# Fitting a nanobody to Mesoderm development candidate 2

A phenylalanine juts from a beta strand of Mesoderm development candidate 2, with a methionine beside it and charged side chains nearby. This surface, on a protein from Rhabditida nematodes, is the target for our nanobody. Every structure and binding outcome here is a computer prediction, and none comes from an experiment.

The target sequence, possibly a single domain: MQAATPEELMMLSKKGQSVMMFVGIGDVNGKRAEKVYTERWTGVWQNSLFNNHIDVQTFTIDDNRAVFLFADGSKAWEGKDFLLKQPQVSEVSLEGRQYPGPAFKGEKKEEL

The starting nanobody: QVQLVESGGGVVQPGRSLRLSCAASGFTVSSYDMGWYRQAPGKQRELVAYIVAYKDSTRYADSVKGRFTISRDNSKNTMYLQMNSLKPEDTAVYYCARIDPDDYGKQYWGQGTQVTVSS

Predicted complex (target, then binder):
Amino acid sequence: MQAATPEELMMLSKKGQSVMMFVGIGDVNGKRAEKVYTERWTGVWQNSLFNNHIDVQTFTIDDNRAVFLFADGSKAWEGKDFLLKQPQVSEVSLEGRQYPGPAFKGEKKEEL
Amino acid sequence: QVQLVESGGGVVQPGRSLRLSCAASGFTVSSYDMGWYRQAPGKQRELVAYIVAYKDSTRYADSVKGRFTISRDNSKNTMYLQMNSLKPEDTAVYYCARIDPDDYGKQYWGQGTQVTVSS
Repeated sequence: MQAATPEELMMLSKKGQSVMMFVGIGDVNGKRAEKVYTERWTGVWQNSLFNNHIDVQTFTIDDNRAVFLFADGSKAWEGKDFLLKQPQVSEVSLEGRQYPGPAFKGEKKEEL
Repeated sequence: QVQLVESGGGVVQPGRSLRLSCAASGFTVSSYDMGWYRQAPGKQRELVAYIVAYKDSTRYADSVKGRFTISRDNSKNTMYLQMNSLKPEDTAVYYCARIDPDDYGKQYWGQGTQVTVSS
């Protein structure tokens, strides 16, 4: 048995506990994403996660930001990995860490 | 140092109203995103209302939209959840939470207050 990584330990510590993840939506044609666009994509991603047996509640909390509430917090890291592959995602924030997504355009870089 | 204390729960009949309070200490309620969560027996925790830092932008779960209202009173450093037209399905322990987007979604929780809606 290999020793668990720090990420694996955090994931296991959240099994059965709710975990909130913040998802940023990148600019559209050089302009801030609008609420309708953000709601559309968060809906698509929620359905994708549900089809992979990951139960998540989503809220659009700004024109270009959404909350994903994972009922089982151990699943949030899988959700993070999925969202980081989506072209529209600028960033994901999960349990004290920020991950740049494909639409990230800032000079802010989070050391991992 | 951060403390959140929920109050205002109780047993009420369907159709009645309750107002929950979340008294905060160690921070200013307007400076953070905040929310109300609930958990019914045997169910997963559900976010029911959310209010954005410095703005009064609010969001609600579809199951409570039009019936519940989240608000803040900065002079009392307290967040509220006004719950109108209560249904048996609203029976749950309700928690308030401070959400810290600057600390990558870190959350602080209160102890919860029980709301029971039954005839």

Numbering runs sequentially along each chain, without an antibody scheme. At the start, both the nanobody's framework and its CDR loops lie against the target's strands. Each candidate is built from and compared with the best design so far, called the template.

1. Y104P, in CDR3, is predicted to be tolerated, and the template stays as it is. Tyrosine lies across target S93, G96, R97 and Q98, whereas proline meets F22 and S93, and binder Q107 leaves target M20. The new packing may offset what is lost.

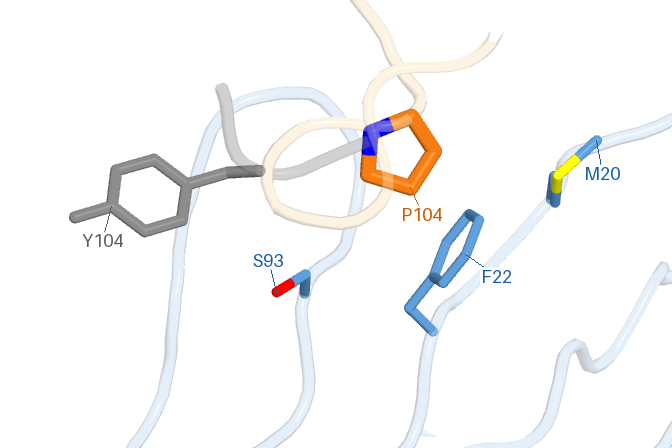
Y104P near target M20, F22 and S93, with the old binder laid onto the new pose (old side chain gray, new orange, target blue). Here and below, any dashes link polar atoms that lie close in one sampled model; the text goes by what most predictions agree on, which may be fewer bonds.

2. With P101M, also in CDR3, the modelled interface improves greatly, making this the template. Proline has no steady partner, but methionine reaches target F22, and its flexible, nonpolar side chain plausibly suits the ring. Among other shifts, binder Y50 trades target V67 for F22 and F59.

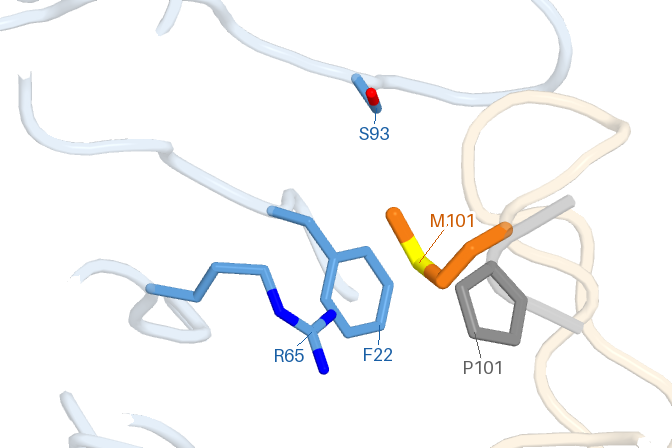
P101M beside target F22, R65 and S93.

3. R59T, in CDR2, ranks better and is carried forward. Threonine keeps the packing against target F59 and I61, hydrogen-bonds to the T60 backbone, and removes a positive charge near target K35. Reduced repulsion may help in this particular setting.

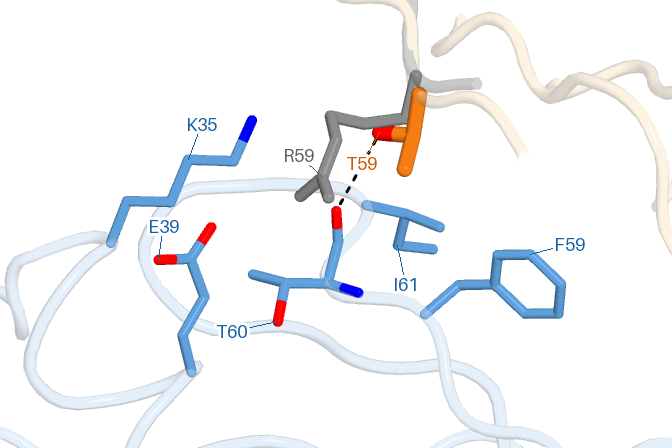
R59T among target K35, E39, F59, T60 and I61.

4. G105S, in CDR3, brings a large predicted loss. Glycine only grazes target F22, and serine only grazes G96. Binder Y104 loses target R97 and binder Q107 loses M20, suggesting that the added side chain disturbs the loop.

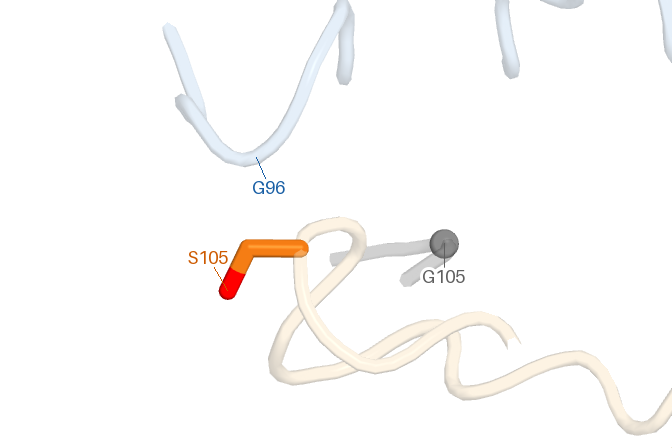
G105S and target G96, with the old binder overlaid on the new pose.

5. D33S, in CDR1, is predicted to be severely damaging. Aspartate forms a salt bridge with target R65, which neutral serine cannot replace. That is a likely cause, although the candidate has no reliable placement on the target to inspect.

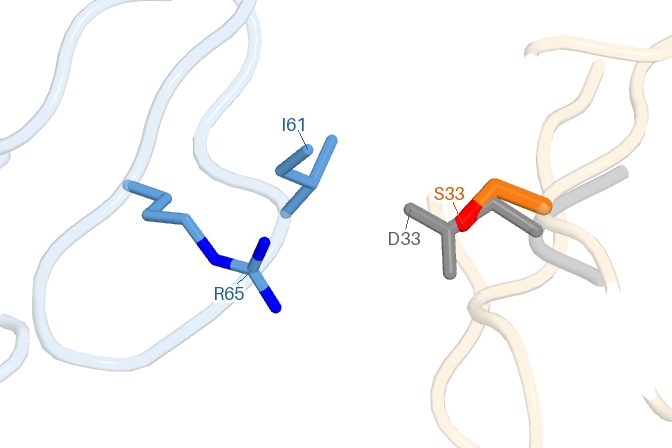
D33S with target I61 and R65.

6. M101Y ranks worse, so methionine stays. Tyrosine still rests against target F22 and also reaches R65. The contacts alone do not explain the loss, though a rigid ring may fit here less comfortably than a flexible chain.

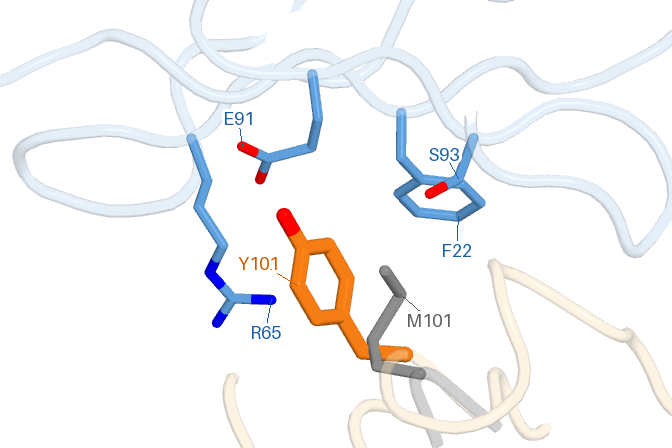
M101Y near target F22, R65, E91 and S93.

7. With G105I, the modelled interface deteriorates sharply. Isoleucine merely brushes target M20, while binder Y104 loses its packing on G96 and R97, and binder A61 leaves target F59. As with serine, the cost seems to come from displacing other residues.

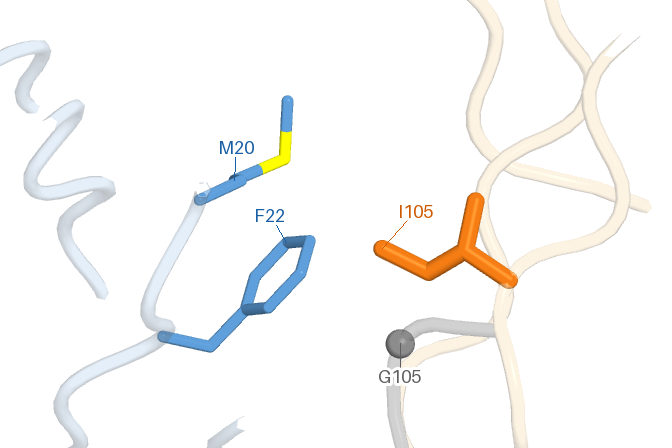
G105I by target M20 and F22, with the old binder placed on the new pose.

8. D33P is predicted to diminish binding greatly, and no dependable complex emerges. Proline restricts the backbone, but it also shares a simpler shortcoming with serine: it has no negative charge for target R65. Together, the two replacements point to the salt bridge.

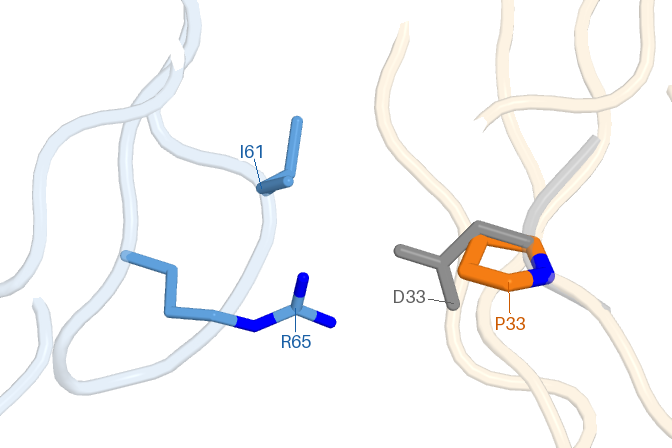
D33P near target I61 and R65, with the variant laid onto the earlier design's pose.

9. Y50I, in CDR2, ranks far worse. Tyrosine spans target F22 and I61, and with isoleucine the nanobody's position becomes uncertain. Being hydrophobic is apparently not enough here, and the reach and flat face of the ring may matter.

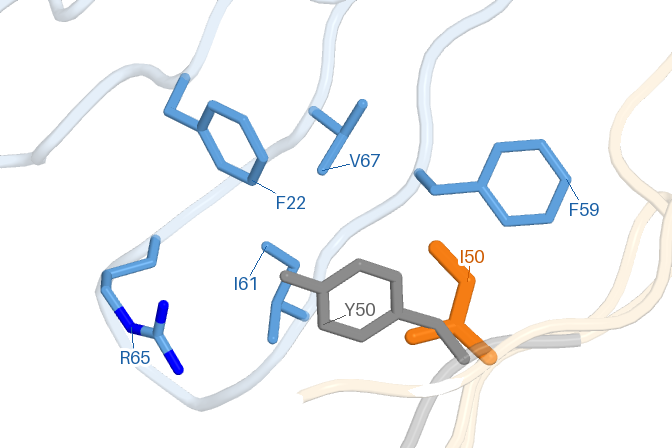
Y50I amid target F22, F59, I61, R65 and V67.

10. Y104A leaves the ranking about level and is not adopted. Alanine keeps contact with target G96 and R97 but gives up Q98, while binder R45 gains a backbone hydrogen bond to target S18. This tyrosine ring appears dispensable, despite the surface it covers.

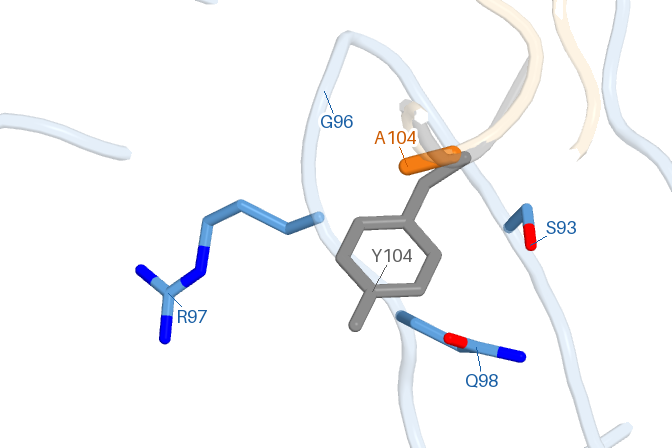
Y104A alongside target S93, G96, R97 and Q98.

11. Q107I, in CDR3, produces a steep predicted loss. Both side chains lie against target M20, but binder W109 now loses its own contact with that methionine. Branched isoleucine may interfere with its neighbour, a cost that a new bond from binder R45 to target S18 evidently does not repay.

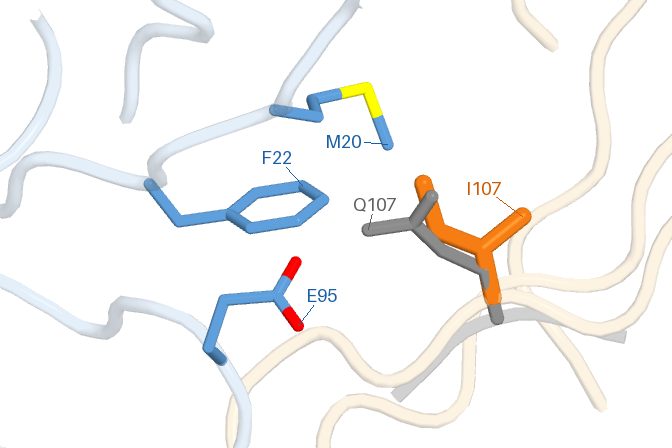
Q107I with target M20, F22 and E95.

12. K55R, M101V and Q107F together are predicted to be highly damaging. In the template, these positions provide a salt bridge to target D62, packing on F22 and packing on M20, respectively. The candidate cannot be positioned with confidence, and no single replacement can be blamed.

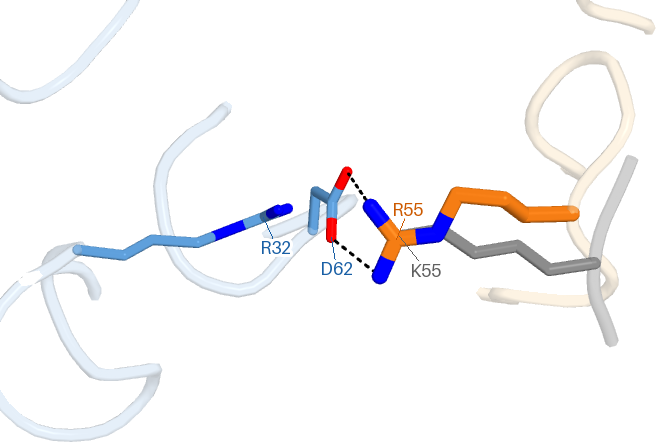
K55R beside target R32 and D62.

13. G105A ranks far worse. Where glycine hardly meets the target, alanine packs against F22 and S93, and binder Y104 and Q107 gain hydrogen bonds to the target's backbone. These added contacts do not explain the result. Since serine and isoleucine also fare badly, the loop may need a shape that glycine adopts most easily.

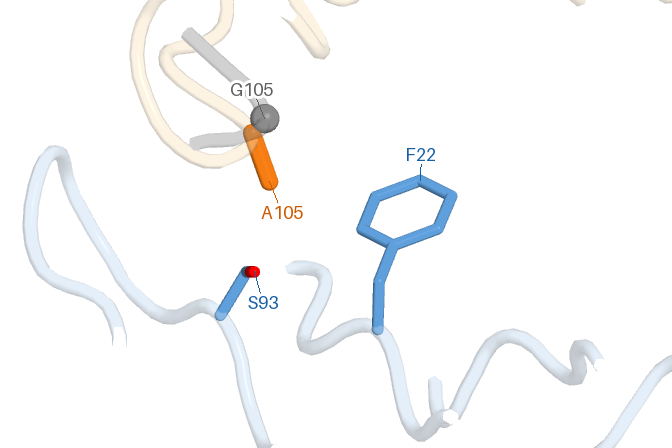
G105A next to target F22 and S93.

14. V52D, in CDR2, makes the modelled interface deteriorate markedly. Valine sits at the fringe of target I61, D62 and R65. Aspartate gains a salt bridge to R65 but also approaches negatively charged D62. That repulsion, along with the cost of taking a charge out of water, may outweigh the new pairing.

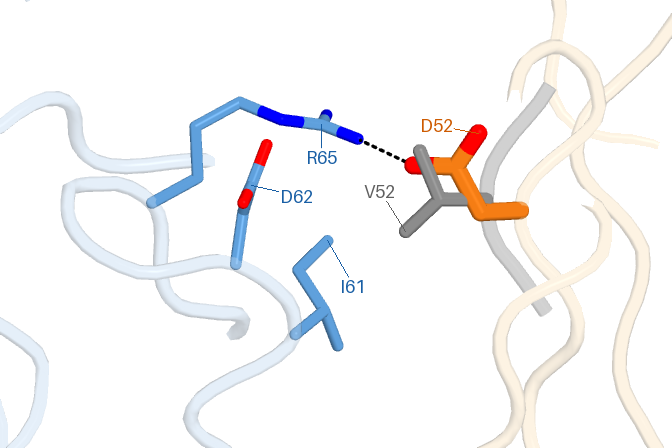
V52D facing target I61, D62 and R65.

15. Y104R is predicted to diminish binding. Arginine touches target G96 and hydrogen-bonds to its backbone, but lacks tyrosine's packing on R97 and Q98, and binder Y50 loses target F22. Because proline and alanine are tolerated, the trouble may be a long, positive side chain near target R97.

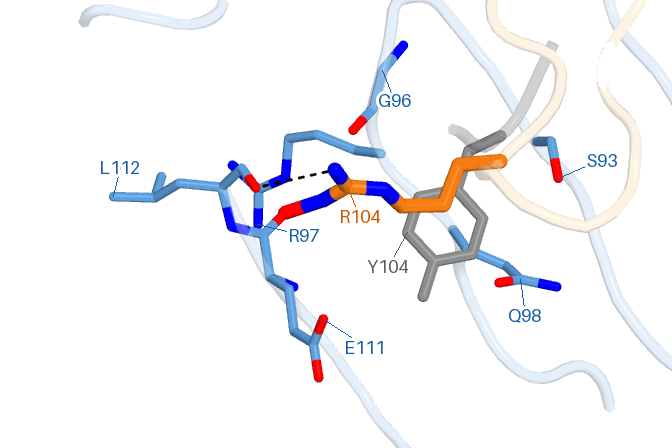
Y104R with target S93, G96, R97, Q98, E111 and L112.

16. Combining I99Y, Y104R and Q107R in CDR3 gives a large predicted loss. The original residues cover target M20, F22 and the stretch from G96 to Q98, and the new ones yield no trustworthy arrangement. Y104R is unfavorable alone, but the shares of the other two cannot be separated.

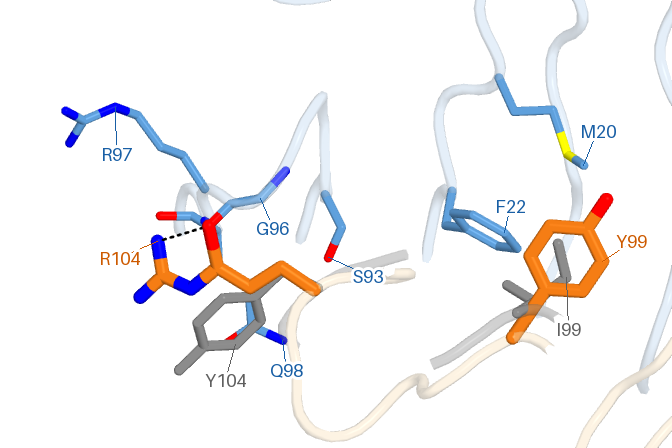
Y104R and I99Y near target M20, F22, S93 and G96 to Q98.

17. V52A, I99V and Y104S jointly rank far worse. Alanine has no steady target contact, valine keeps F22 but loses M20, and serine keeps G96 and R97 but loses Q98. Binder K55 also loses its salt bridge to target D62, and binder W109 leaves M20. Shrinking all three side chains may loosen the fit.

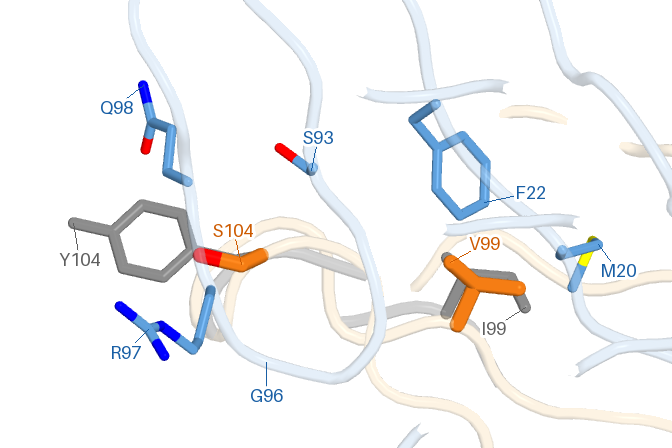
Y104S and I99V by target M20, F22, S93 and G96 to Q98.

18. Y54K, T59R and Q107Y together are predicted to boost binding, and all enter the template. Binder Y107 keeps glutamine's packing on target M20, adds packing on E95, and hydrogen-bonds to E95 and the M20 backbone. The restored binder R59 is again near target K35, but now forms a salt bridge with D63 that may offset the repulsion. Position 54, in CDR2, has no steady contact before or after. The gain belongs to the set, since no candidate isolates its source.

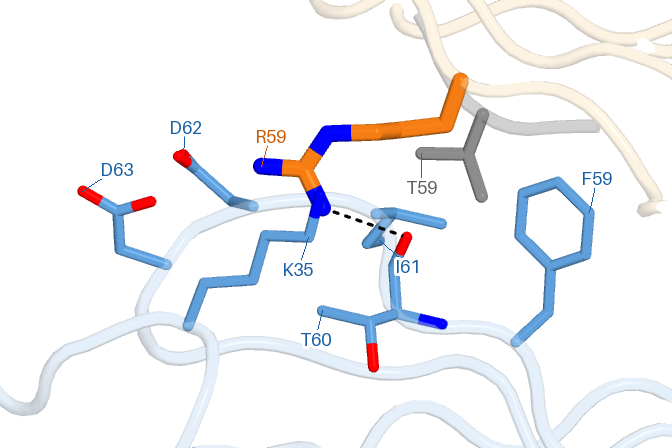
T59R among target K35, F59, T60, I61, D62 and D63.

19. I99W is predicted to be strongly damaging, leaving the template unchanged. Isoleucine nestles against target M20 and F22, whereas tryptophan leaves the binding arrangement unresolved. Its double ring is probably too bulky for this space.

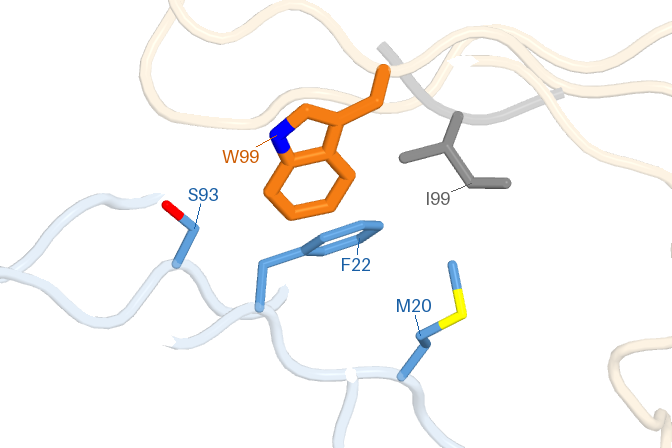
I99W beside target M20, F22 and S93.

The best design overall is candidate 18, which ranks far better than the start and has a confidently predicted interface. It carries Y54K, P101M and Q107Y, with position 59 back at its original arginine.

The final nanobody: QVQLVESGGGVVQPGRSLRLSCAASGFTVSSYDMGWYRQAPGKQRELVAYIVAKKDSTRYADSVKGRFTISRDNSKNTMYLQMNSLKPEDTAVYYCARIDMDDYGKYYWGQGTQVTVSS

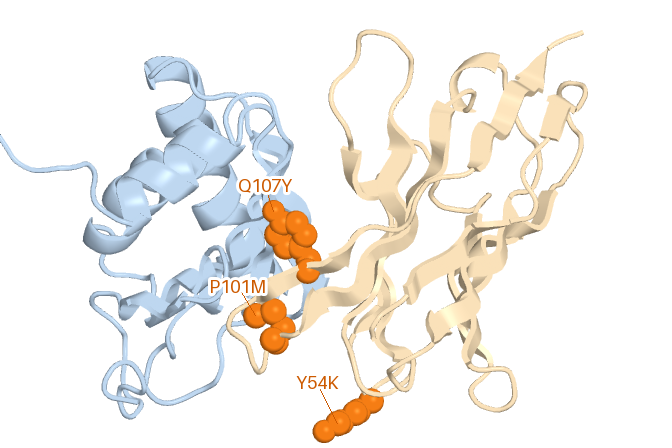
The whole final complex, with the target pale blue, the binder pale orange and side chains that differ from the start as orange spheres.

What does this target want from a binder? The predictions favor well-fitted nonpolar cover for target M20 and F22. On the binder, that means isoleucine at 99, an aromatic ring at 50 and flexible methionine at 101, the clearest single gain, supported by framework Y37 and W109. Tyrosine at binder 107 combines packing with hydrogen bonds, though its advantage appears only as part of a set.

Around that patch, the predictions favor complementary charges, especially binder D33 opposite target R65. The final model also pairs binder K55 with target D62 and binder R59 with target D63, although threonine serves at 59 too. Binder 105 is best kept as glycine, while 104 accepts tyrosine, alanine or proline.

The binder changes they disfavor are a very bulky residue at 99, isoleucine at 50 or 107, aspartate at 52 and arginine at 104. Extra contacts alone do not make a better candidate, since the side chain also seems to need to suit the loop's shape and the charges around it.